Student: The target is a putative chromosome partition protein from Spirochaetales.

Its sequence is: MIDIGTEEEKKPDDLTGMEPLAAKDYILQFITTLKLTEKQSEELESEERKWESRVSLASEKNEEALQKEARNELERVKAKRLTLKEEIAELGTQIENMRSQLPFLAARQRSIDPDLLEQELLIALGHMPGDEKIAATDREFSKLEKEKSAQDALEELKARMKKP

The starting minibinder is: MSDDELQLFAFRALMKLRSRGVDVSPLSRAELVQFAVALARHGVDPDDPDSRRAAEAYEEFRRSR

Computed backbone of the complex, before any changes:
């Protein structure tokens, strides 16, 4: 029984009253959605480049009707990408808000280890899958990044500039 | 539409329903795809989901579970 007419408003990232394992699965749905939305945004980036090229080509060939249609498609793709970027930012915020609530829920059920739930979420977010070598490597890079971040950024930029 | 696109469609509609106070439960990947089919049958626009039609689609989906 669904009541759309209610004036009650509930935030999607409110985990109040949820069982900890159900909350974990709920957060995983947001994480999966984030990853799929990021993939969709990357695909639209390629489509945007394609339409930019088509607008330029039609302009160079003095094909005014084709140029107008290509601009219309470019504007549509740009608008969709902007929407996806906003959704990605919102999903990120919602996931962080829910992650902060999860240990609180787990504390009410003594048999559930909040650190294990957090580890599963981190894996889903694309953090390391529990490989100790990778964790140690990340710690070493954190130390080096304080000292060498400018040099690494410069070399990365140089590599990008060599690839047209 | 791919299964990924159907899943996104269903998830966005589900969150809109929850924000309007509908008591929705977490859905599996397969259930989200199934819900997306119901949304499409009810004419819900993936880019601007109408809350009334989405709720009708959700009711149909729940009856079929």
């Amino acid at each position: 029984m669904i009541d759309i007419g209610t004036e009650e408003e509930k935030k999607p990232d409110d985990l109040t009253g949820m069982e900890p394992l159900a909350a974990k699965d709920y957060i995983l749905q947001f994480i999966t959605t984030l990853k799929l939305t990021e993939k969709q945004s990357e695909e639209l980036e390629s489509e945007e480049r394609k339409w930019e090229s088509r607008v330029s080509l039609a302009s160079e060939k003095n094909e005014e009707a084709l140029q107008k249609e290509a601009r219309n498609e470019l504007e549509r793709v740009k608008a969709k990408r902007l929407t996806l970027k906003e959704e990605i930012a919102e999903l990120g915020t919602q996931i962080e808000n829910m992650r902060s609530q999860l240990p609180f829920l787990a504390a009410r059920q003594r048999s559930i280890d909040p650190d294990l739930l957090e580890q599963e979420l981190l894996i889903a977010l694309g953090h390391m899958p529990g490989d100790e070598k990778i964790a140690a490597t990340d710690r070493e890079f954190s130390k080096l990044e304080k000292e060498k971040s400018a040099q690494d950024a410069l070399e990365e930029l140089k590599a990008r500039m060599k690839k047209p | 539409m791919s299964d990924d696109e159907l899943q996104l469609f269903a998830f966005r509609a589900l969150m809109k329903l929850r924000s309007r106070g509908v008591d929705v439960s977490p859905l599996s990947r397969a259930e989200l795809v199934q819900f997306a089919v119901a949304l499409a049958r009810h004419g819900v626009d993936p880019d601007d989901p109408d809350s009334r039609r989405a709720a009708e689609a959700y009711e149909e989906f729940r009856r079929s579970r």

Tutor: Every structure and binding outcome we discuss is a computational prediction, not a measurement.

Student: What happens with S28→F in the binder?

Tutor: It ranks worse. S28 sits in a loop with no steady target contact, and with phenylalanine there the binder has no reliable placement. No lost contact explains this, though a bulky ring may suit the loop poorly.

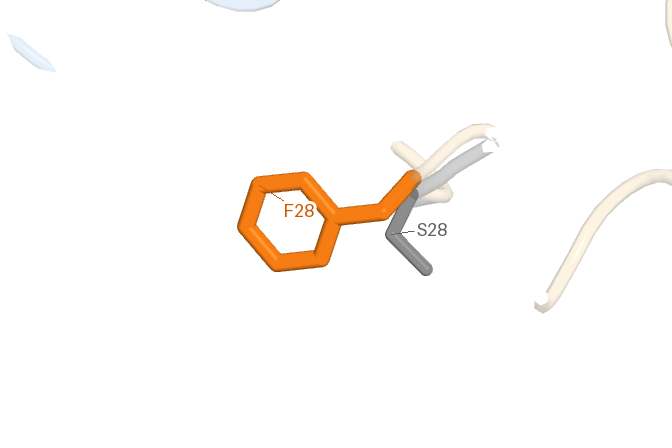
S28→F is laid onto the earlier pose, with no target residue near enough to draw; in close-ups, old side chains are gray, new ones orange and target residues blue. In every panel, a dashed line is a polar contact in that particular model; some don't hold up in repeat predictions, and the text doesn't count them.

Student: And F11→K, in the binder's first helix?

Tutor: That also ranks worse. F11 rests against the target's Q29, F30 and T33, while the lysine version has no dependable pose. A flexible, charged side chain is probably a poor substitute for a ring on this partly hydrophobic patch.

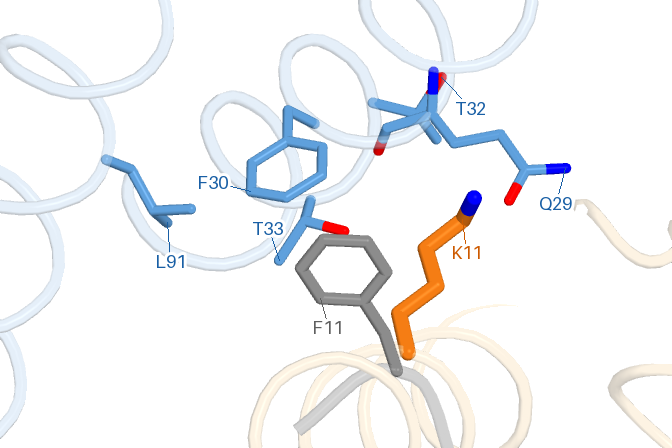
F11→K is shown with target residues Q29, F30, T32, T33 and L91.

Student: What about R29→D together with A55→L?

Tutor: The pair ranks worse. Binder R29, in the second helix, has no steady contact, and A55, in the third, lies against the target's I4. The pose becomes uncertain, and we cannot tell whether the charge reversal or the added bulk is responsible.

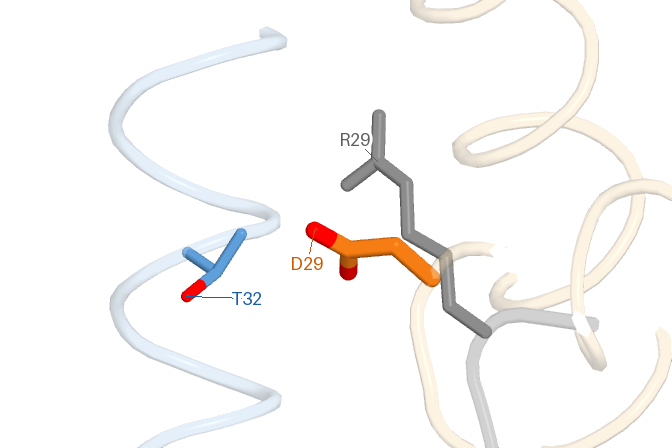
R29→D is shown with target residue T32.

Student: How does Y58→W in the third helix fare?

Tutor: The ranking stays about level. Y58 has no consistent target contact, and the larger ring yields no trustworthy pose. The starting sequence remains the best design so far.

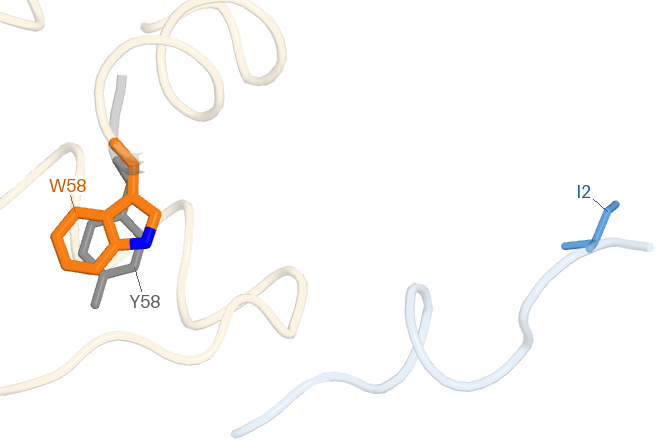
Y58→W is shown with target residue I2.

Student: Suppose we combine L8→H and R52→F.

Tutor: The design ranks worse. Binder L8, in the first helix, sits against the target's T33 and L36, while R52, in the third, only grazes target I4. The variant's placement is unclear. Histidine may match those neighbors less well than leucine, but either mutation could be responsible.

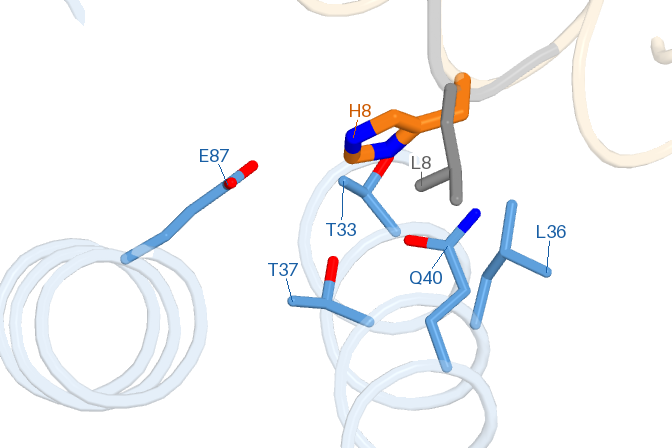
L8→H is shown with target residues T33, L36, T37, Q40 and E87.

Student: And L8→Y on its own?

Tutor: It ranks worse too, again without a settled pose. Both replacements at position 8 are rigid rings with a polar group, so I infer that the spot beside the target's L36 prefers an aliphatic side chain.

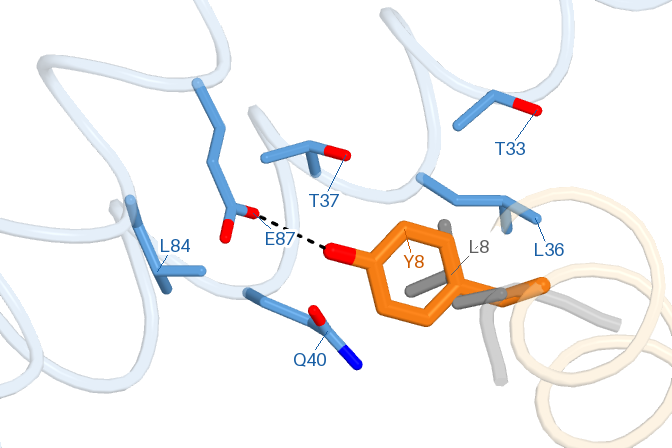
L8→Y is shown with target residues T33, L36, T37, Q40, L84 and E87.

Student: What does the step with M15→R and E59→Q do?

Tutor: It ranks better and becomes the best design so far. In the first helix, M15 lies against the target's Y26 and F30, whereas arginine forms a salt bridge with target E90. Position 59, in the third helix, has no steady contact either way.

The pose shifts as well. Binder Q7 meets target T32, F11 trades target Q29 for L91, and R12 gains a hydrogen bond to target T37. Binder D4 loses its salt bridge to target K39, while R18 escapes the like charge of target K10. The new bridge is a plausible cause, though this step alone cannot separate the two mutations.

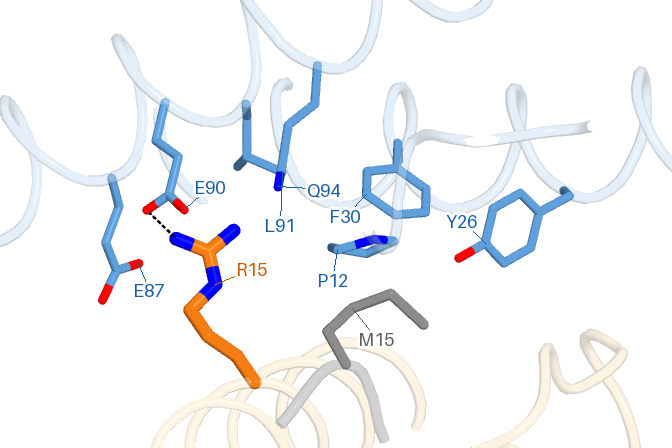
M15→R is shown with target residues P12, Y26, F30, E87, E90, L91 and Q94.

Student: From there, what about R15→Y?

Tutor: It ranks far worse, and the binding position becomes uncertain. Tyrosine has no positive charge to pair with the target's E90, which likely accounts for the drop.

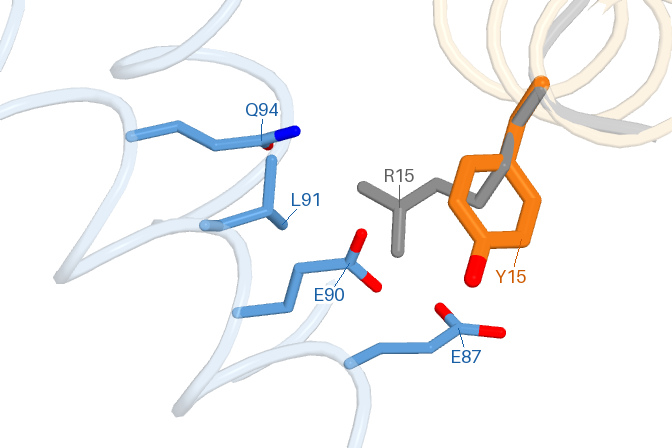
R15→Y is laid onto the earlier pose, with target residues E87, E90, L91 and Q94.

Student: And R12→D, a turn away on that helix?

Tutor: That ranks far worse as well. R12 hydrogen-bonds to the target's T37 and Q40 and forms a salt bridge with its E87. The variant has no reliable pose, presumably because aspartate is too short for those bonds and repels E87.

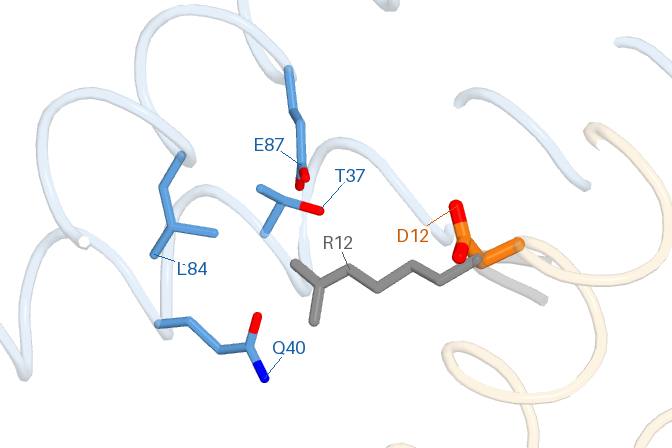
R12→D is shown with target residues T37, Q40, L84 and E87.

Student: What if R15→M restores the original residue?

Tutor: The result ranks worse, with no convincing pose. Q59 is still present, so this isolates the benefit of arginine at 15. Neither neutral alternative can form the salt bridge to target E90, which supports charge pairing as the reason.

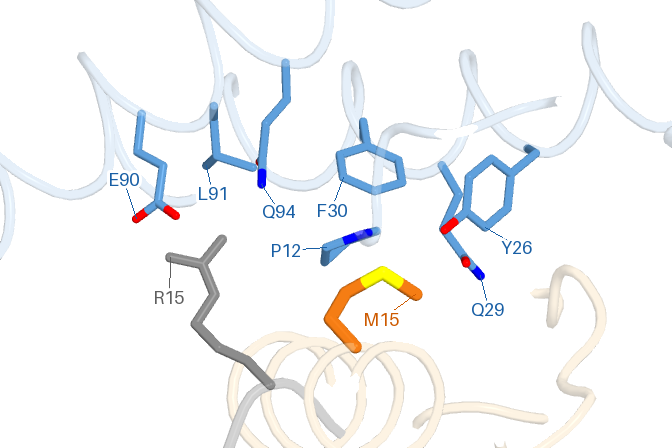
R15→M is shown with target residues P12, Y26, Q29, F30, E90, L91 and Q94.

Student: How does F11→W do?

Tutor: It ranks better, and we keep it. Phenylalanine contacts the target's F30, T33 and L91, while tryptophan contacts T33, E87 and L91. The broader ring probably fills the space between the target's helices more fully. Binder Q7 also exchanges its contact with target T32 for a hydrogen bond to T33, and R12 settles against target E87 while losing its bond to T37.

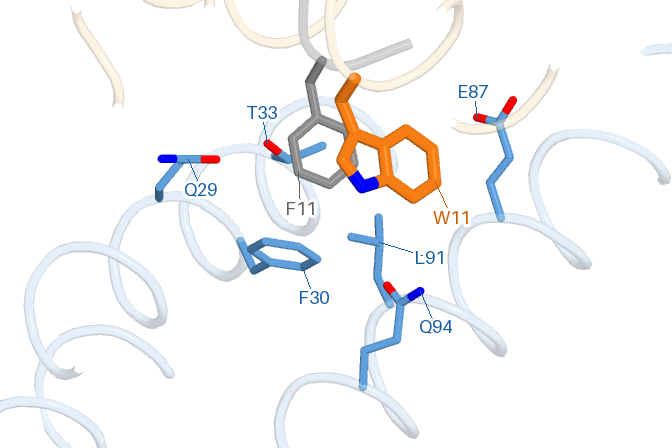
F11→W is shown with target residues Q29, F30, T33, E87, L91 and Q94.

Student: What comes of L27→I with R29→Y?

Tutor: Together they rank far worse. Binder loop residue 27 keeps its backbone hydrogen bond to the target's Q29, and binder residue 29 only brushes that glutamine before and after. Binder Q7 even regains target T32. The contacts do not explain the drop, and neither mutation can be singled out.

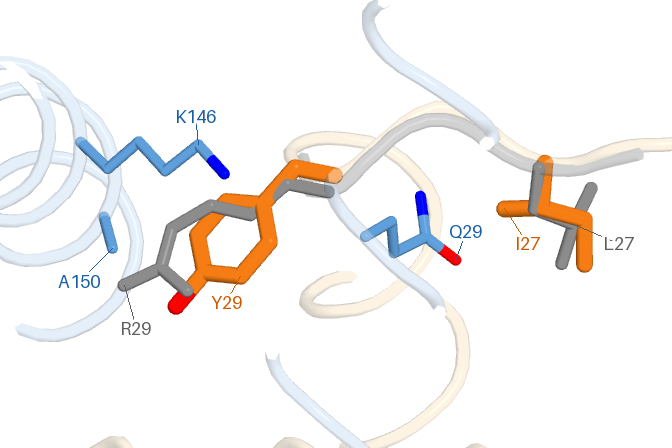
L27→I and R29→Y are shown with target residues Q29, K146 and A150, the old binder laid onto the new pose.

Student: And W11→I with R15→M?

Tutor: This combination ranks far worse and leaves the pose unresolved. It removes the ring lying against the target's T33, E87 and L91, along with an arginine that now bridges to both E87 and E90. R15→M is already unfavorable alone, so isoleucine's share is unknown.

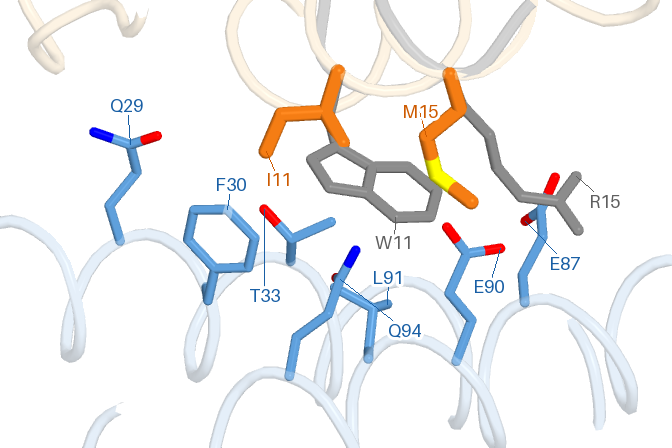
W11→I and R15→M are laid onto the earlier pose, with target residues Q29, F30, T33, E87, E90, L91 and Q94.

Student: What about Q7→R, in the first helix?

Tutor: Arginine ranks worse here. Q7 hydrogen-bonds to the target's T33 and the backbone of its Q29, while arginine merely skims Q29. Binder D4, L8 and R29 gain contacts with target T32, T33 and Q29 respectively, but these apparently do not make up for the lost bonds.

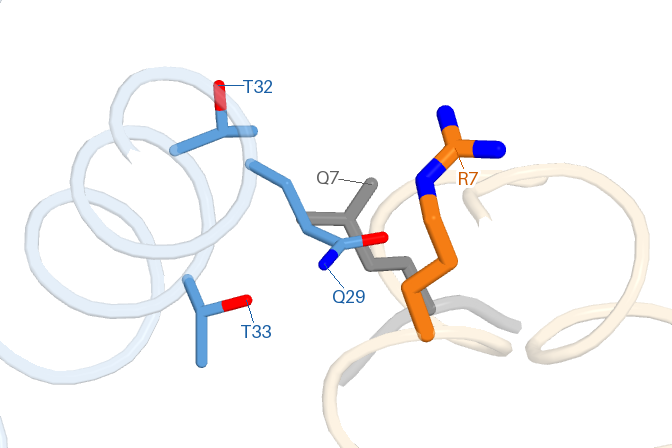
Q7→R is shown with target residues Q29, T32 and T33.

Student: How about E5→Q plus Q59→R?

Tutor: The pair ranks better and joins the best design so far. In the first helix, E5 has no steady contact, and glutamine lightly touches the target's L36 and Q40. Position 59 still has no steady partner. Both mutations make the binder more positive, which might suit the acidic patch on the target, but the contacts explain little and neither earns the credit alone.

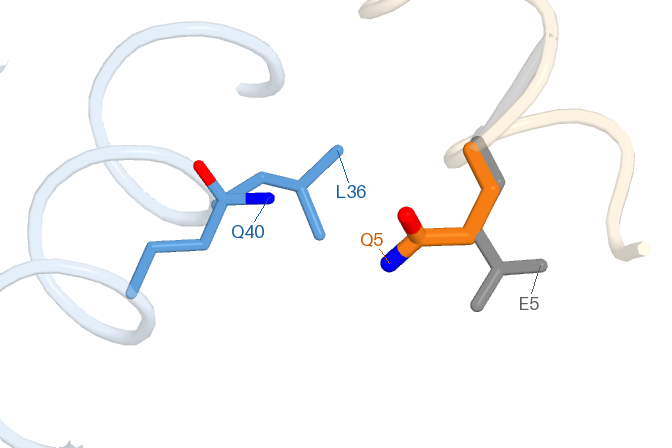
E5→Q is shown with target residues L36 and Q40.

Student: And L32→M, in the second helix?

Tutor: It ranks better, so it is carried forward. Leucine presses against the target's Q29, whereas methionine only just reaches it, and binder D4 loses contact with target L36. Flexible methionine may let the helices settle more comfortably, but the contacts do not account for the gain.

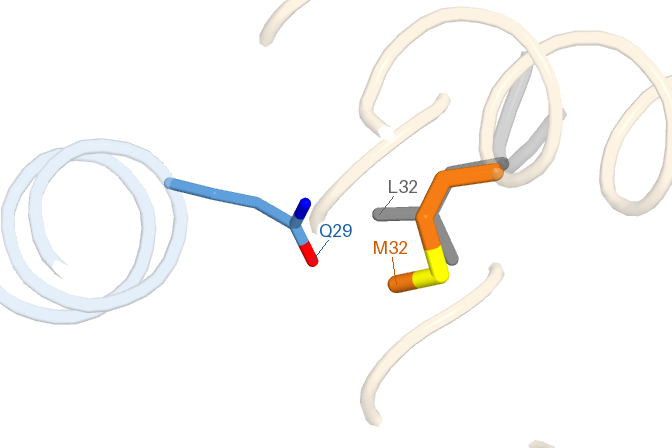
L32→M is shown with target residue Q29.

Student: What does Q7→V do?

Tutor: It ranks far worse. Glutamine lies along the target's Q29 and bonds to its backbone and to T33. Valine's side chain cannot hydrogen-bond, and in a shifted pose it only grazes target Y26. Taken with the arginine result, this suggests that both reach and bonding geometry matter here.

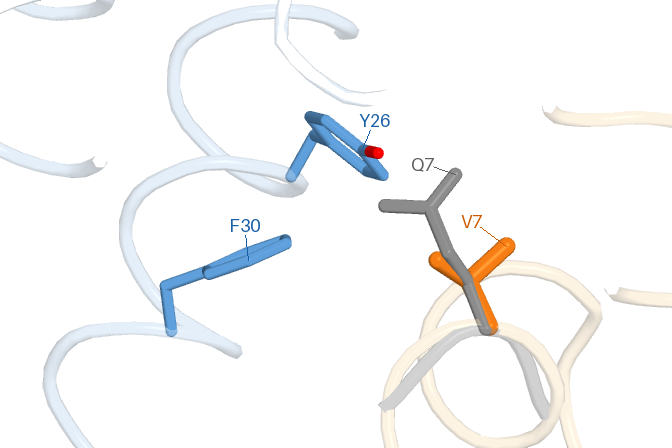
Q7→V is shown with target residues Y26 and F30, the old binder laid onto the new pose.

Student: And P26→W, in the binder's loop?

Tutor: This step ranks far worse. Both residues contact the target's Y26, but the pose moves. Proline's rigidity may hold the loop in shape, or tryptophan may be too large; the contacts do not settle which.

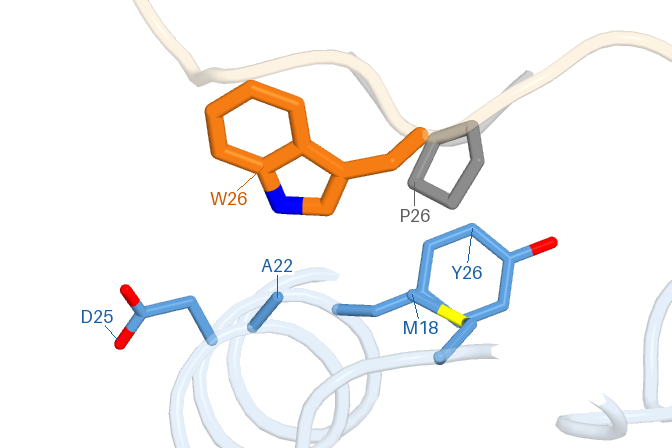
P26→W is shown with target residues M18, A22, D25 and Y26, the old binder laid onto the new pose.

Student: What about Q7→N with R12→D?

Tutor: The variant ranks far worse and has no dependable placement. Asparagine may be too short for Q7's bonds to target Q29 and T33, and aspartate replaces the arginine that engages target Q40 and E87. R12→D causes a large drop by itself, so we cannot judge asparagine separately.

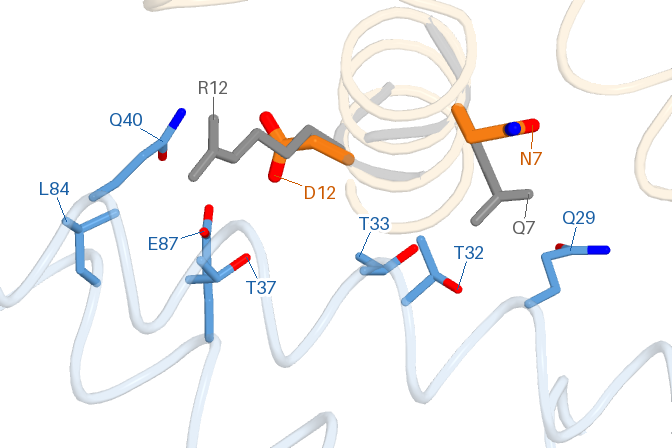
Q7→N and R12→D are laid onto the earlier pose, with target residues Q29, T32, T33, T37, Q40, L84 and E87.

Student: Which design comes out best overall?

Tutor: The one carrying E5→Q, F11→W, M15→R, L32→M and, by way of glutamine, E59→R. It ranks far better than the start, and its interface is confidently predicted.

Its sequence is: MSDDQLQLFAWRALRKLRSRGVDVSPLSRAEMVQFAVALARHGVDPDDPDSRRAAEAYREFRRSR

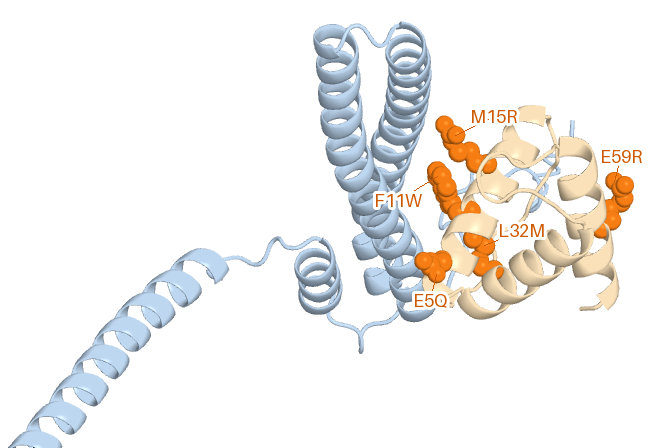
The final complex shows the target in pale blue and the binder in pale orange, with side chains that differ from the start as orange spheres.

Student: So what does this target want from a binder?

Tutor: The predictions favor an interface carried by the first helix. They favor a large aromatic residue at 11, against target F30, T33, E87 and L91, with arginines at 12 and 15 pairing with target E87 and E90. Glutamine suits position 7, bonding to target T33 and the Q29 backbone, and leucine suits 8, beside target L36. At the edges, binder D4 meets target T32, R18 meets target P12, P26 rests on target Y26, and the L27 backbone bonds to target Q29. Methionine is favored at 32, for unclear reasons.

The predictions argue against an acid at 12, neutral replacements at 15, lysine at 11, arginine or valine at 7, and bulky rings at 8 or at loop positions 26 and 28.